# Mutational analysis of a minibinder against the ribonuclease P protein component

The target was the protein component of ribonuclease P.

Target sequence: MRPWRRTAHFVIYGKPTGRDARLGLVIGKKYAARAVTRNLVKRLAREAFRTRRAEFAGWDILLRLHARFDKKAMPSAASAPLAALCAGEIRELLDRAAREVARRNGAKPASE

Starting binder sequence: GVEALLAELLNTDNFDEVLAASEELVRREGKAFGEALMQAVWDAIFRDVTERQDNRFDALFEMLFKFFEEEDAKEAATGGSNQ

Predicted starting complex, target first:
Amino acid sequence: MRPWRRTAHFVIYGKPTGRDARLGLVIGKKYAARAVTRNLVKRLAREAFRTRRAEFAGWDILLRLHARFDKKAMPSAASAPLAALCAGEIRELLDRAAREVARRNGAKPASE
Amino acid sequence: GVEALLAELLNTDNFDEVLAASEELVRREGKAFGEALMQAVWDAIFRDVTERQDNRFDALFEMLFKFFEEEDAKEAATGGSNQ
Repeated sequence: MRPWRRTAHFVIYGKPTGRDARLGLVIGKKYAARAVTRNLVKRLAREAFRTRRAEFAGWDILLRLHARFDKKAMPSAASAPLAALCAGEIRELLDRAAREVARRNGAKPASE
Repeated sequence: GVEALLAELLNTDNFDEVLAASEELVRREGKAFGEALMQAVWDAIFRDVTERQDNRFDALFEMLFKFFEEEDAKEAATGGSNQ
């Protein structure tokens, strides 16, 4: 399985299911050691997806954290700058995923 | 099968050893087994899971992702990309 898009800290994947849209999250301790950080990321991702769920109907969308945050730039485990960084990357990835879903849905002969 | 292996991976006290054995098993059994395990892992990730298991899903996903990248590279090296 290949990623659809990668940012500095996140990667997004999609899989067609023909079911209601679902968001999956892989936010491991390897890249975010503190639980408050992992919970912040999960909350931001779930909130961003919830308001856009209809765009992903028929698909599973997986968001995975793939890199550690720079402690020097982000010293707080749940700071406003960290939240803004994550929200921005997550929004970018969901925008790209929505376009990819639309492209793949439009490429398939739905009417047969 | 795949479901029993995943249950062991999620519940074992010896995760690193079982993960290494699972990687060897996937390499031995081949692409179809790897795909079945990835499907099981994918479905488990989308269930509401505790934070305790996030590290295990991350490690499992990376192991399987590496396996499939290696399989894609083998196909490219043979000049055939027909899957």

All structures and effects on binding described here were computed, and none was tested experimentally.

## 1. Q39E

With Q39E, predicted affinity held. Q39, on binder helix 3, had only grazed target K15, whereas glutamate formed a salt bridge with it. The new charge pair may have done little more than repay the cost of displacing water. The starting design remained the template, the best design so far and the basis of the next step.

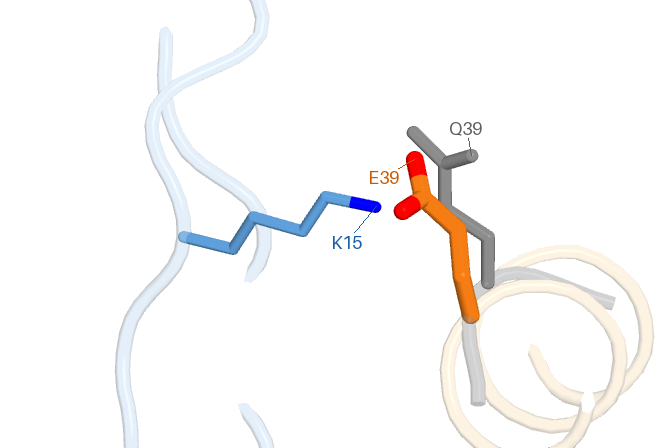
Q39E beside target K15, with the old side chain in gray, the new one in orange and the target residue in blue. The close-ups each come from a single predicted structure, whose polar contacts are dashed; the discussion ignores those that don't recur across predictions.

## 2. L37F

Computationally, the binder carrying L37F bound comparably to the template. Neither side chain at this helix 3 position made lasting contact with the target, so the aromatic ring presumably had nothing to add. L37 was retained.

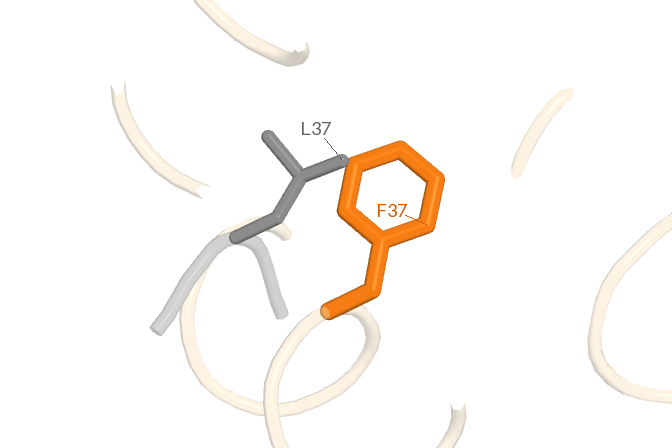
L37F, with no target residue near enough to be drawn.

## 3. D54G

The sequence containing D54G was predicted to bind about as tightly as the template. Glycine removed a salt bridge from helix 4 to target K42, while binder D72 gained contact with target R2. The bridge was apparently either dispensable or compensated for, and the template was unchanged.

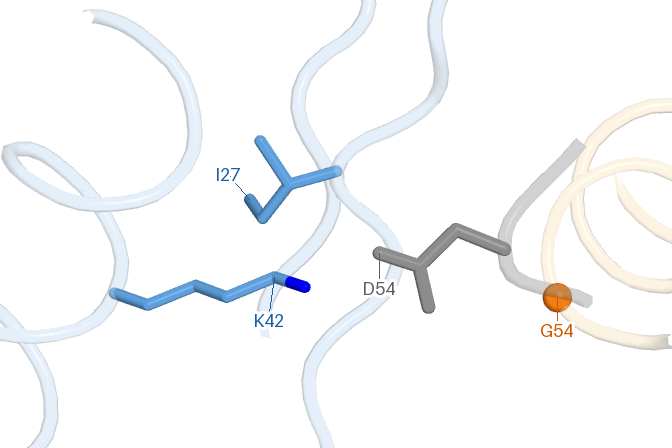
D54G with target I27 and K42.

## 4. F61E and F65Y

Against a variant carrying F61E and F65Y, the template was predicted to be the better binder and was kept. On helix 4, F61 had rested against target Y13, L62 and R64; glutamate reached only R64, with which it formed a salt bridge. Binder position 65 exchanged contact with target Y13 for packing and a hydrogen bond at target R6, and binder W42 lost its hydrogen bond to target D60. Uncovering the target's Y13 and L62 plausibly outweighed the new polar contacts, although the mutations were not separated.

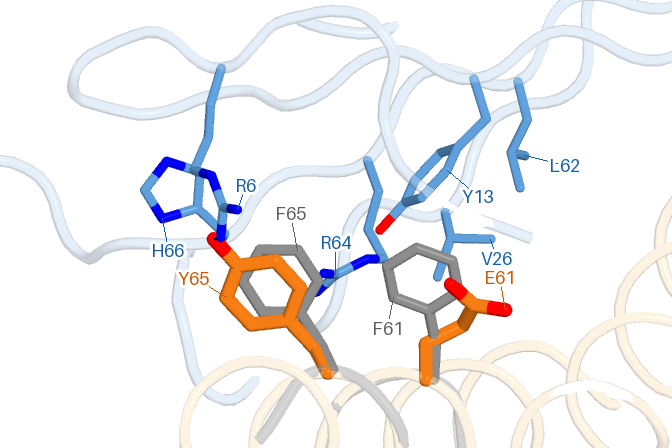
F61E and F65Y near target R6, Y13, L62 and R64, with the old binder superimposed on the new pose.

## 5. F46D

When F46D was applied, the modelled association with the target weakened. F46, on helix 3, had covered target strand residues R22 to G24 and D60 to L62, whereas the aspartate variant could not be placed reliably. A short acid would probably leave this patch bare and repel target D60. F46 was retained.

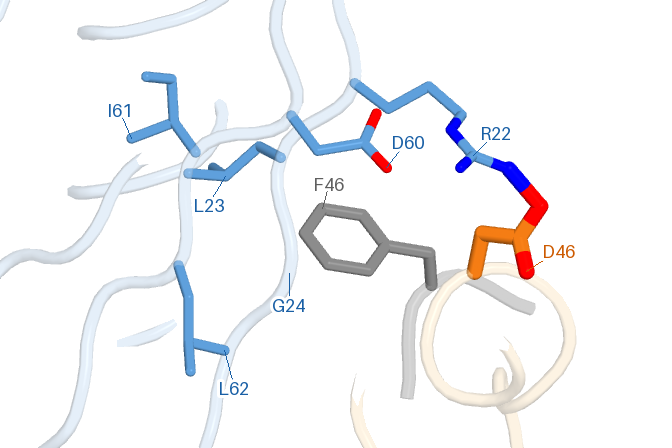
F46D with target R22 to G24 and D60 to L62.

## 6. W42F

The predicted consequence of W42F was strengthened binding. Phenylalanine preserved this helix 3 position's packing against target M1, K15, D60 and L62, but gave up the contact with Y13 and the hydrogen bond to D60. Binder E51 also gained salt bridges to target K42 and R46. The smaller ring may have let the binder settle more favorably. W42F entered the template.

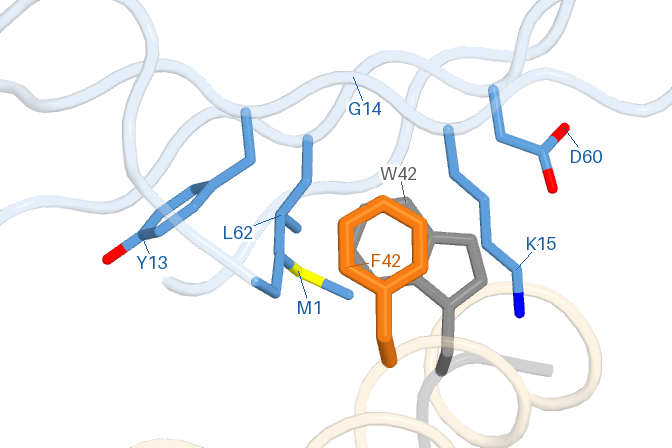
W42F among target M1, Y13, K15, D60 and L62.

## 7. E35D and I45L

As a result of E35D and I45L, both on helix 3, predicted affinity decreased. The shorter acid lost a marginal contact with target M1. I45 had touched target V26 and L62, but leucine reached only L62. Binder F46 lost target L62 while gaining a backbone hydrogen bond to target R22, and binder D58 and F61 picked up target V26. Leucine's different branching may have disturbed neighboring packing, but its effect was not isolated. Neither mutation was kept.

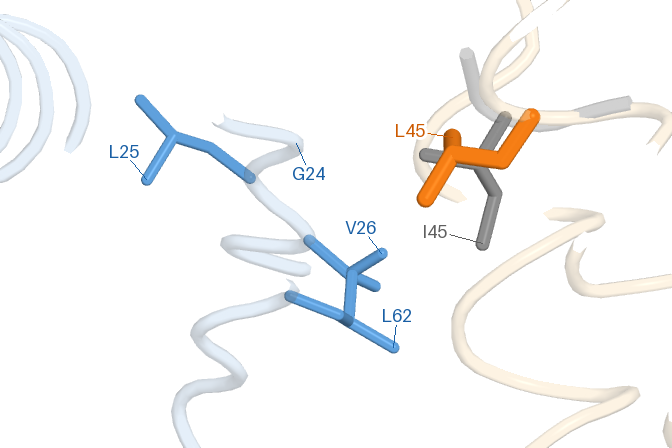
I45L with target G24, L25, V26 and L62.

## 8. I45L and F46Y

In the calculations, the binder carrying I45L and F46Y compared unfavorably with the template and was set aside. The original pair had covered a strand surface including target G24, V26 and L62. The variant's placement was uncertain, so no new contacts could explain the result. An added hydroxyl might suit that surface poorly, but I45L could equally have been responsible.

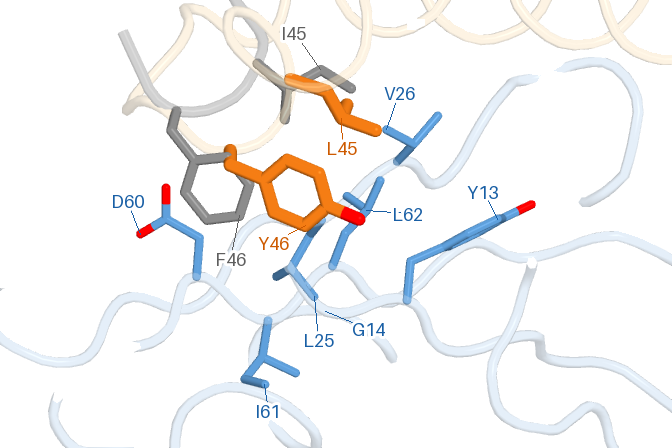
I45L and F46Y near target Y13, V26, D60 and L62, with the variant superimposed on the earlier design's pose.

## 9. D43W and D58I

The sequence containing D43W and D58I was predicted to bind far more loosely. Binder D43, on helix 3, had formed a salt bridge with target K15, and binder D58, on helix 4, another with target R64. Neither hydrophobic replacement could pair with a charge, and no dependable bound arrangement emerged. Lost attraction or added bulk may have been the cause. Both aspartates stayed.

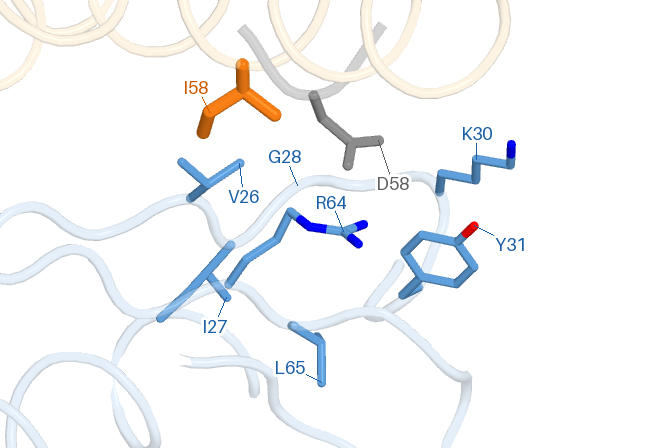
D58I near target V26, G28, Y31 and R64.

## 10. E35Q and F46A

The variant with E35Q and F46A was outperformed in predicted binding by the template, which was retained. Glutamine, like glutamate, merely brushed target M1. Alanine kept contact with target D60 but lost R22, L23, G24 and L62. Binder I45 gained target G24, while binder D43 came close to the like charge of target D60. Removal of the ring seemed the likelier cause, consistent with step 5.

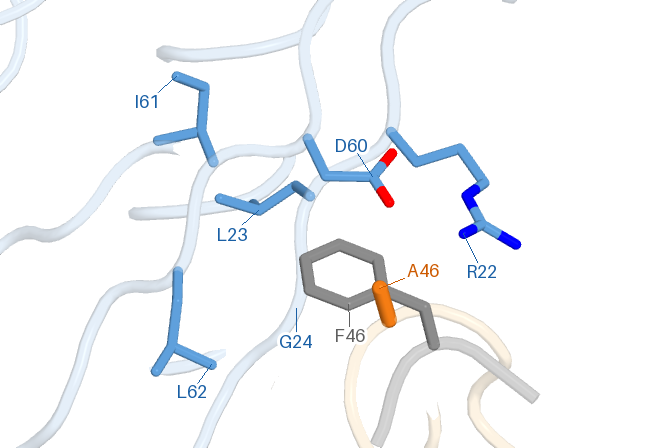
F46A with target R22 to G24 and D60 to L62.

## 11. D54E and F65D

When D54E and F65D were applied, modelled binding strengthened greatly. The longer E54 kept the salt bridge to target K42 and also reached target V26 and the backbone of I27, to which it hydrogen-bonded. Binder D65 stayed against target Y13, adding a hydrogen bond to it and salt bridges to target R6 and R64.

Elsewhere, binder E51 switched from target K42 and R46 to K29 and R38, binder Q39 settled against target K15, and binder F46 lost target L62. Well-placed acids on helix 4 appeared to complement this basic surface, although neither mutation could be credited alone. Both entered the template.

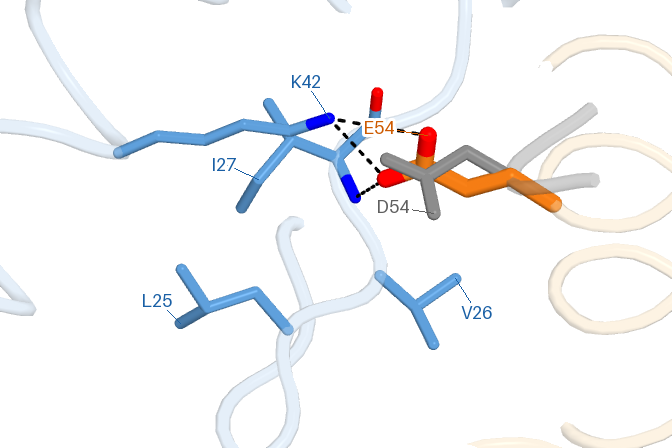
D54E with target L25, V26, I27 and K42.

## 12. Q39M

The computed consequence of Q39M was preserved binding. Methionine still lay against target K15, trading glutamine's hydrogen bond to it for contact with target M1. Together with step 1, this suggested a position tolerant of varied chemistry. Q39 was retained.

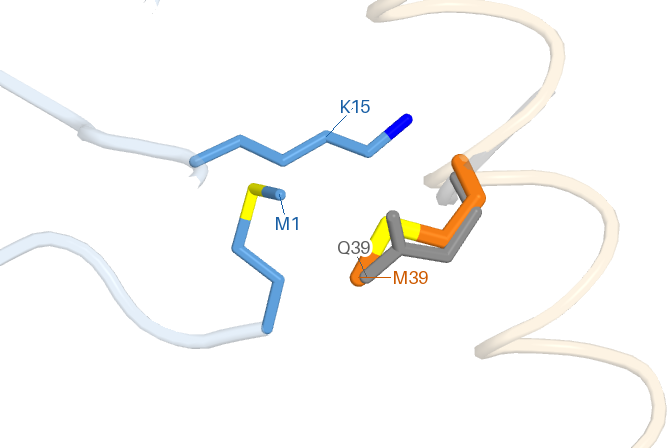
Q39M with target M1 and K15.

## 13. M38L and E62D

With M38L and E62D, predicted affinity fell. On helix 3, leucine maintained methionine's contact with target M1. On helix 4, aspartate kept the salt bridge to target K30 and the hydrogen bond to Y31, adding packing against Y31 and a bridge to target R64. Only the packing of binder Q39 against target K15 was lost, so the contacts did not readily explain the decline. The template was unchanged.

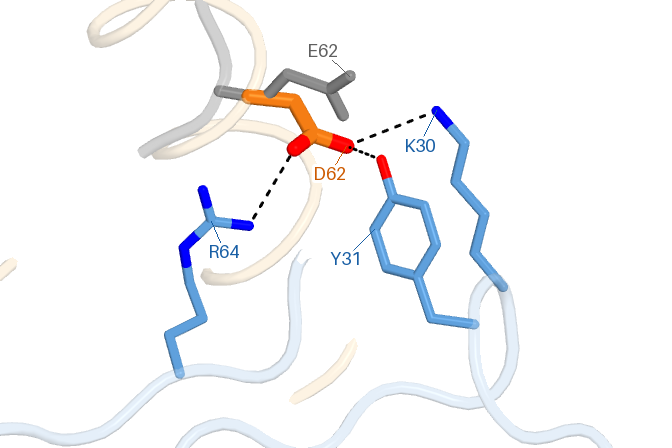
E62D with target K30, Y31 and R64.

## 14. D58V

Computationally, the D58V binder was on a par with the template. Valine remained against target Y31 but lost target V26 and the salt bridge to R64. New contacts from binder I45 to target G24 and binder F57 to target V26 may have compensated. D58 was kept, although its charge appeared unnecessary in this background.

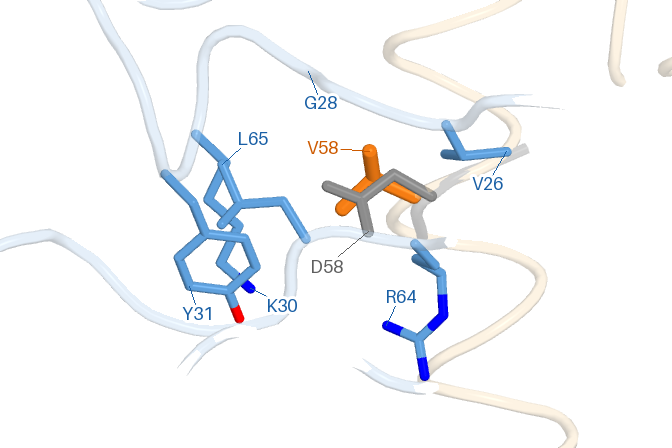
D58V near target V26, Y31 and R64.

## 15. D65T and F68G

The sequence containing D65T and F68G bound more loosely in the prediction and was not adopted. Threonine kept the hydrogen bond to target Y13 but lost the packing there and the bridges to target R6 and R64; binder E62 now paired with R64. Further along helix 4, glycine replaced the ring's contact with target R2 by a backbone hydrogen bond. The missing charge was a plausible cause, as was glycine's tendency to destabilize helices.

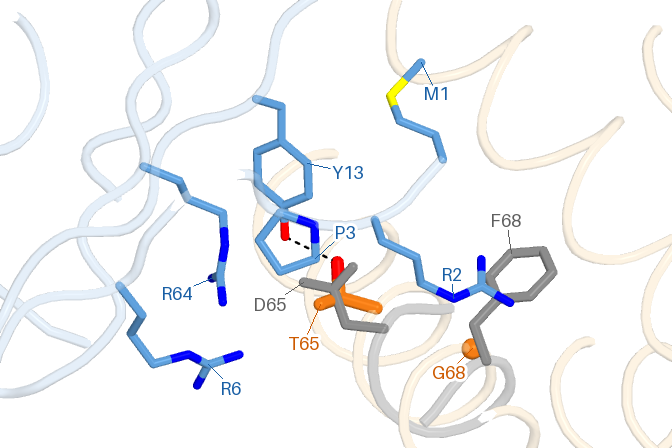
D65T and F68G near target R2, R6, Y13 and R64.

## 16. E35V and E54V

Compared with the E35V and E54V variant, the template was expected to remain the better binder. In the template, E35 lay against target M1 and hydrogen-bonded to its backbone; valine did neither. Binder V54 still touched target V26 but lost the polar links to target I27 and K42. Binder M38 gained target Y13, while binder Q39 and D58 lost packing against target K15 and V26, respectively. The combined polar losses probably contributed, and both glutamates were retained.

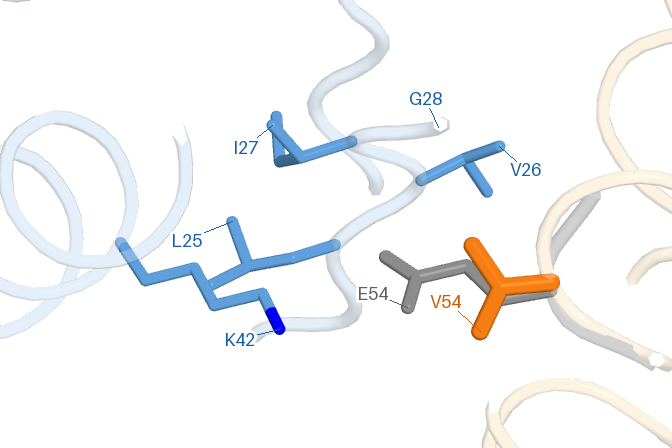
E54V near target V26, I27 and K42.

## 17. I45S and F68L

When I45S and F68L were applied, the predicted association strengthened. Serine only skimmed target V26 and L62, and leucine preserved the contact with target R2. Binder F46 gained target I61 and L62, and binder F57 gained target V26, although binder E35 lost its hydrogen bond to target M1 and binder Q39 its packing against target K15. A smaller residue at binder position 45 may have let the nearby rings sit closer, but neither mutation was tried alone. Both were carried forward.

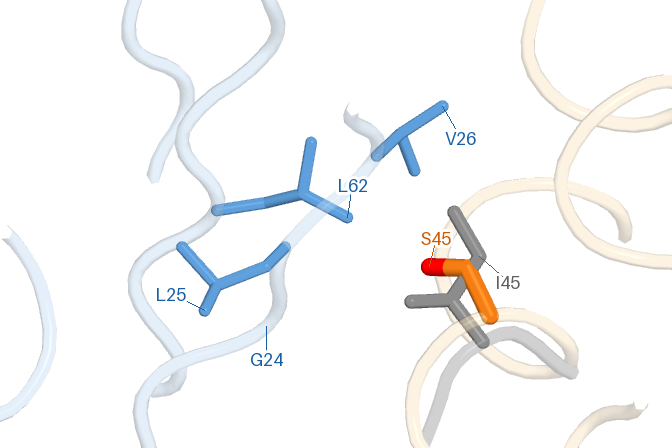
I45S with target G24, L25, V26 and L62.

## The resulting design and the target's preferences

The best design combined W42F, I45S, D54E, F65D and F68L. It was predicted to bind far better than the starting design, and its interface was modelled with confidence.

Final binder sequence: GVEALLAELLNTDNFDEVLAASEELVRREGKAFGEALMQAVFDASFRDVTERQENRFDALFEMLDKFLEEEDAKEAATGGSNQ

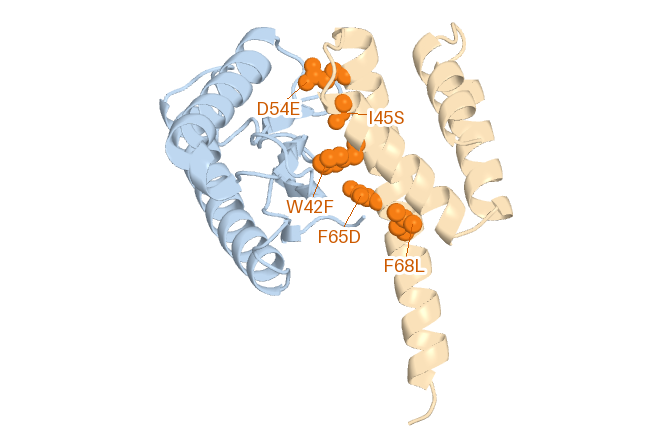
The final complex, with the target in pale blue, the binder in pale orange and side chains differing from the start as orange spheres.

The predictions favored an aromatic center, with binder F42, F46, F57 and F61 covering the target's strands around Y13, G24, V26 and L62. Around it they favored acids facing basic residues, notably the jointly introduced E54, reaching target K42 and the I27 backbone, and D65, engaging target R6, Y13 and R64. Binder D43, E51 and E62 supplied further salt bridges to target K15, R38 and K30, respectively. A small serine at binder position 45 was favored in combination with leucine at 68, while positions 37, 39 and 58 tolerated the single mutations tried.

The predictions argued most directly against replacing binder F46 with an acid or keeping the bulkier tryptophan at 42. Paired mutations also cautioned against alanine or tyrosine at 46, leucine at 45, removal of the ring at 61, M38L with E62D, loss of the acids at 35 and 54 or at 65, and especially hydrophobic replacement of D43 and D58 together. An added salt bridge did not by itself ensure better predicted binding; acids appeared most useful where they also packed and hydrogen-bonded around an intact aromatic center.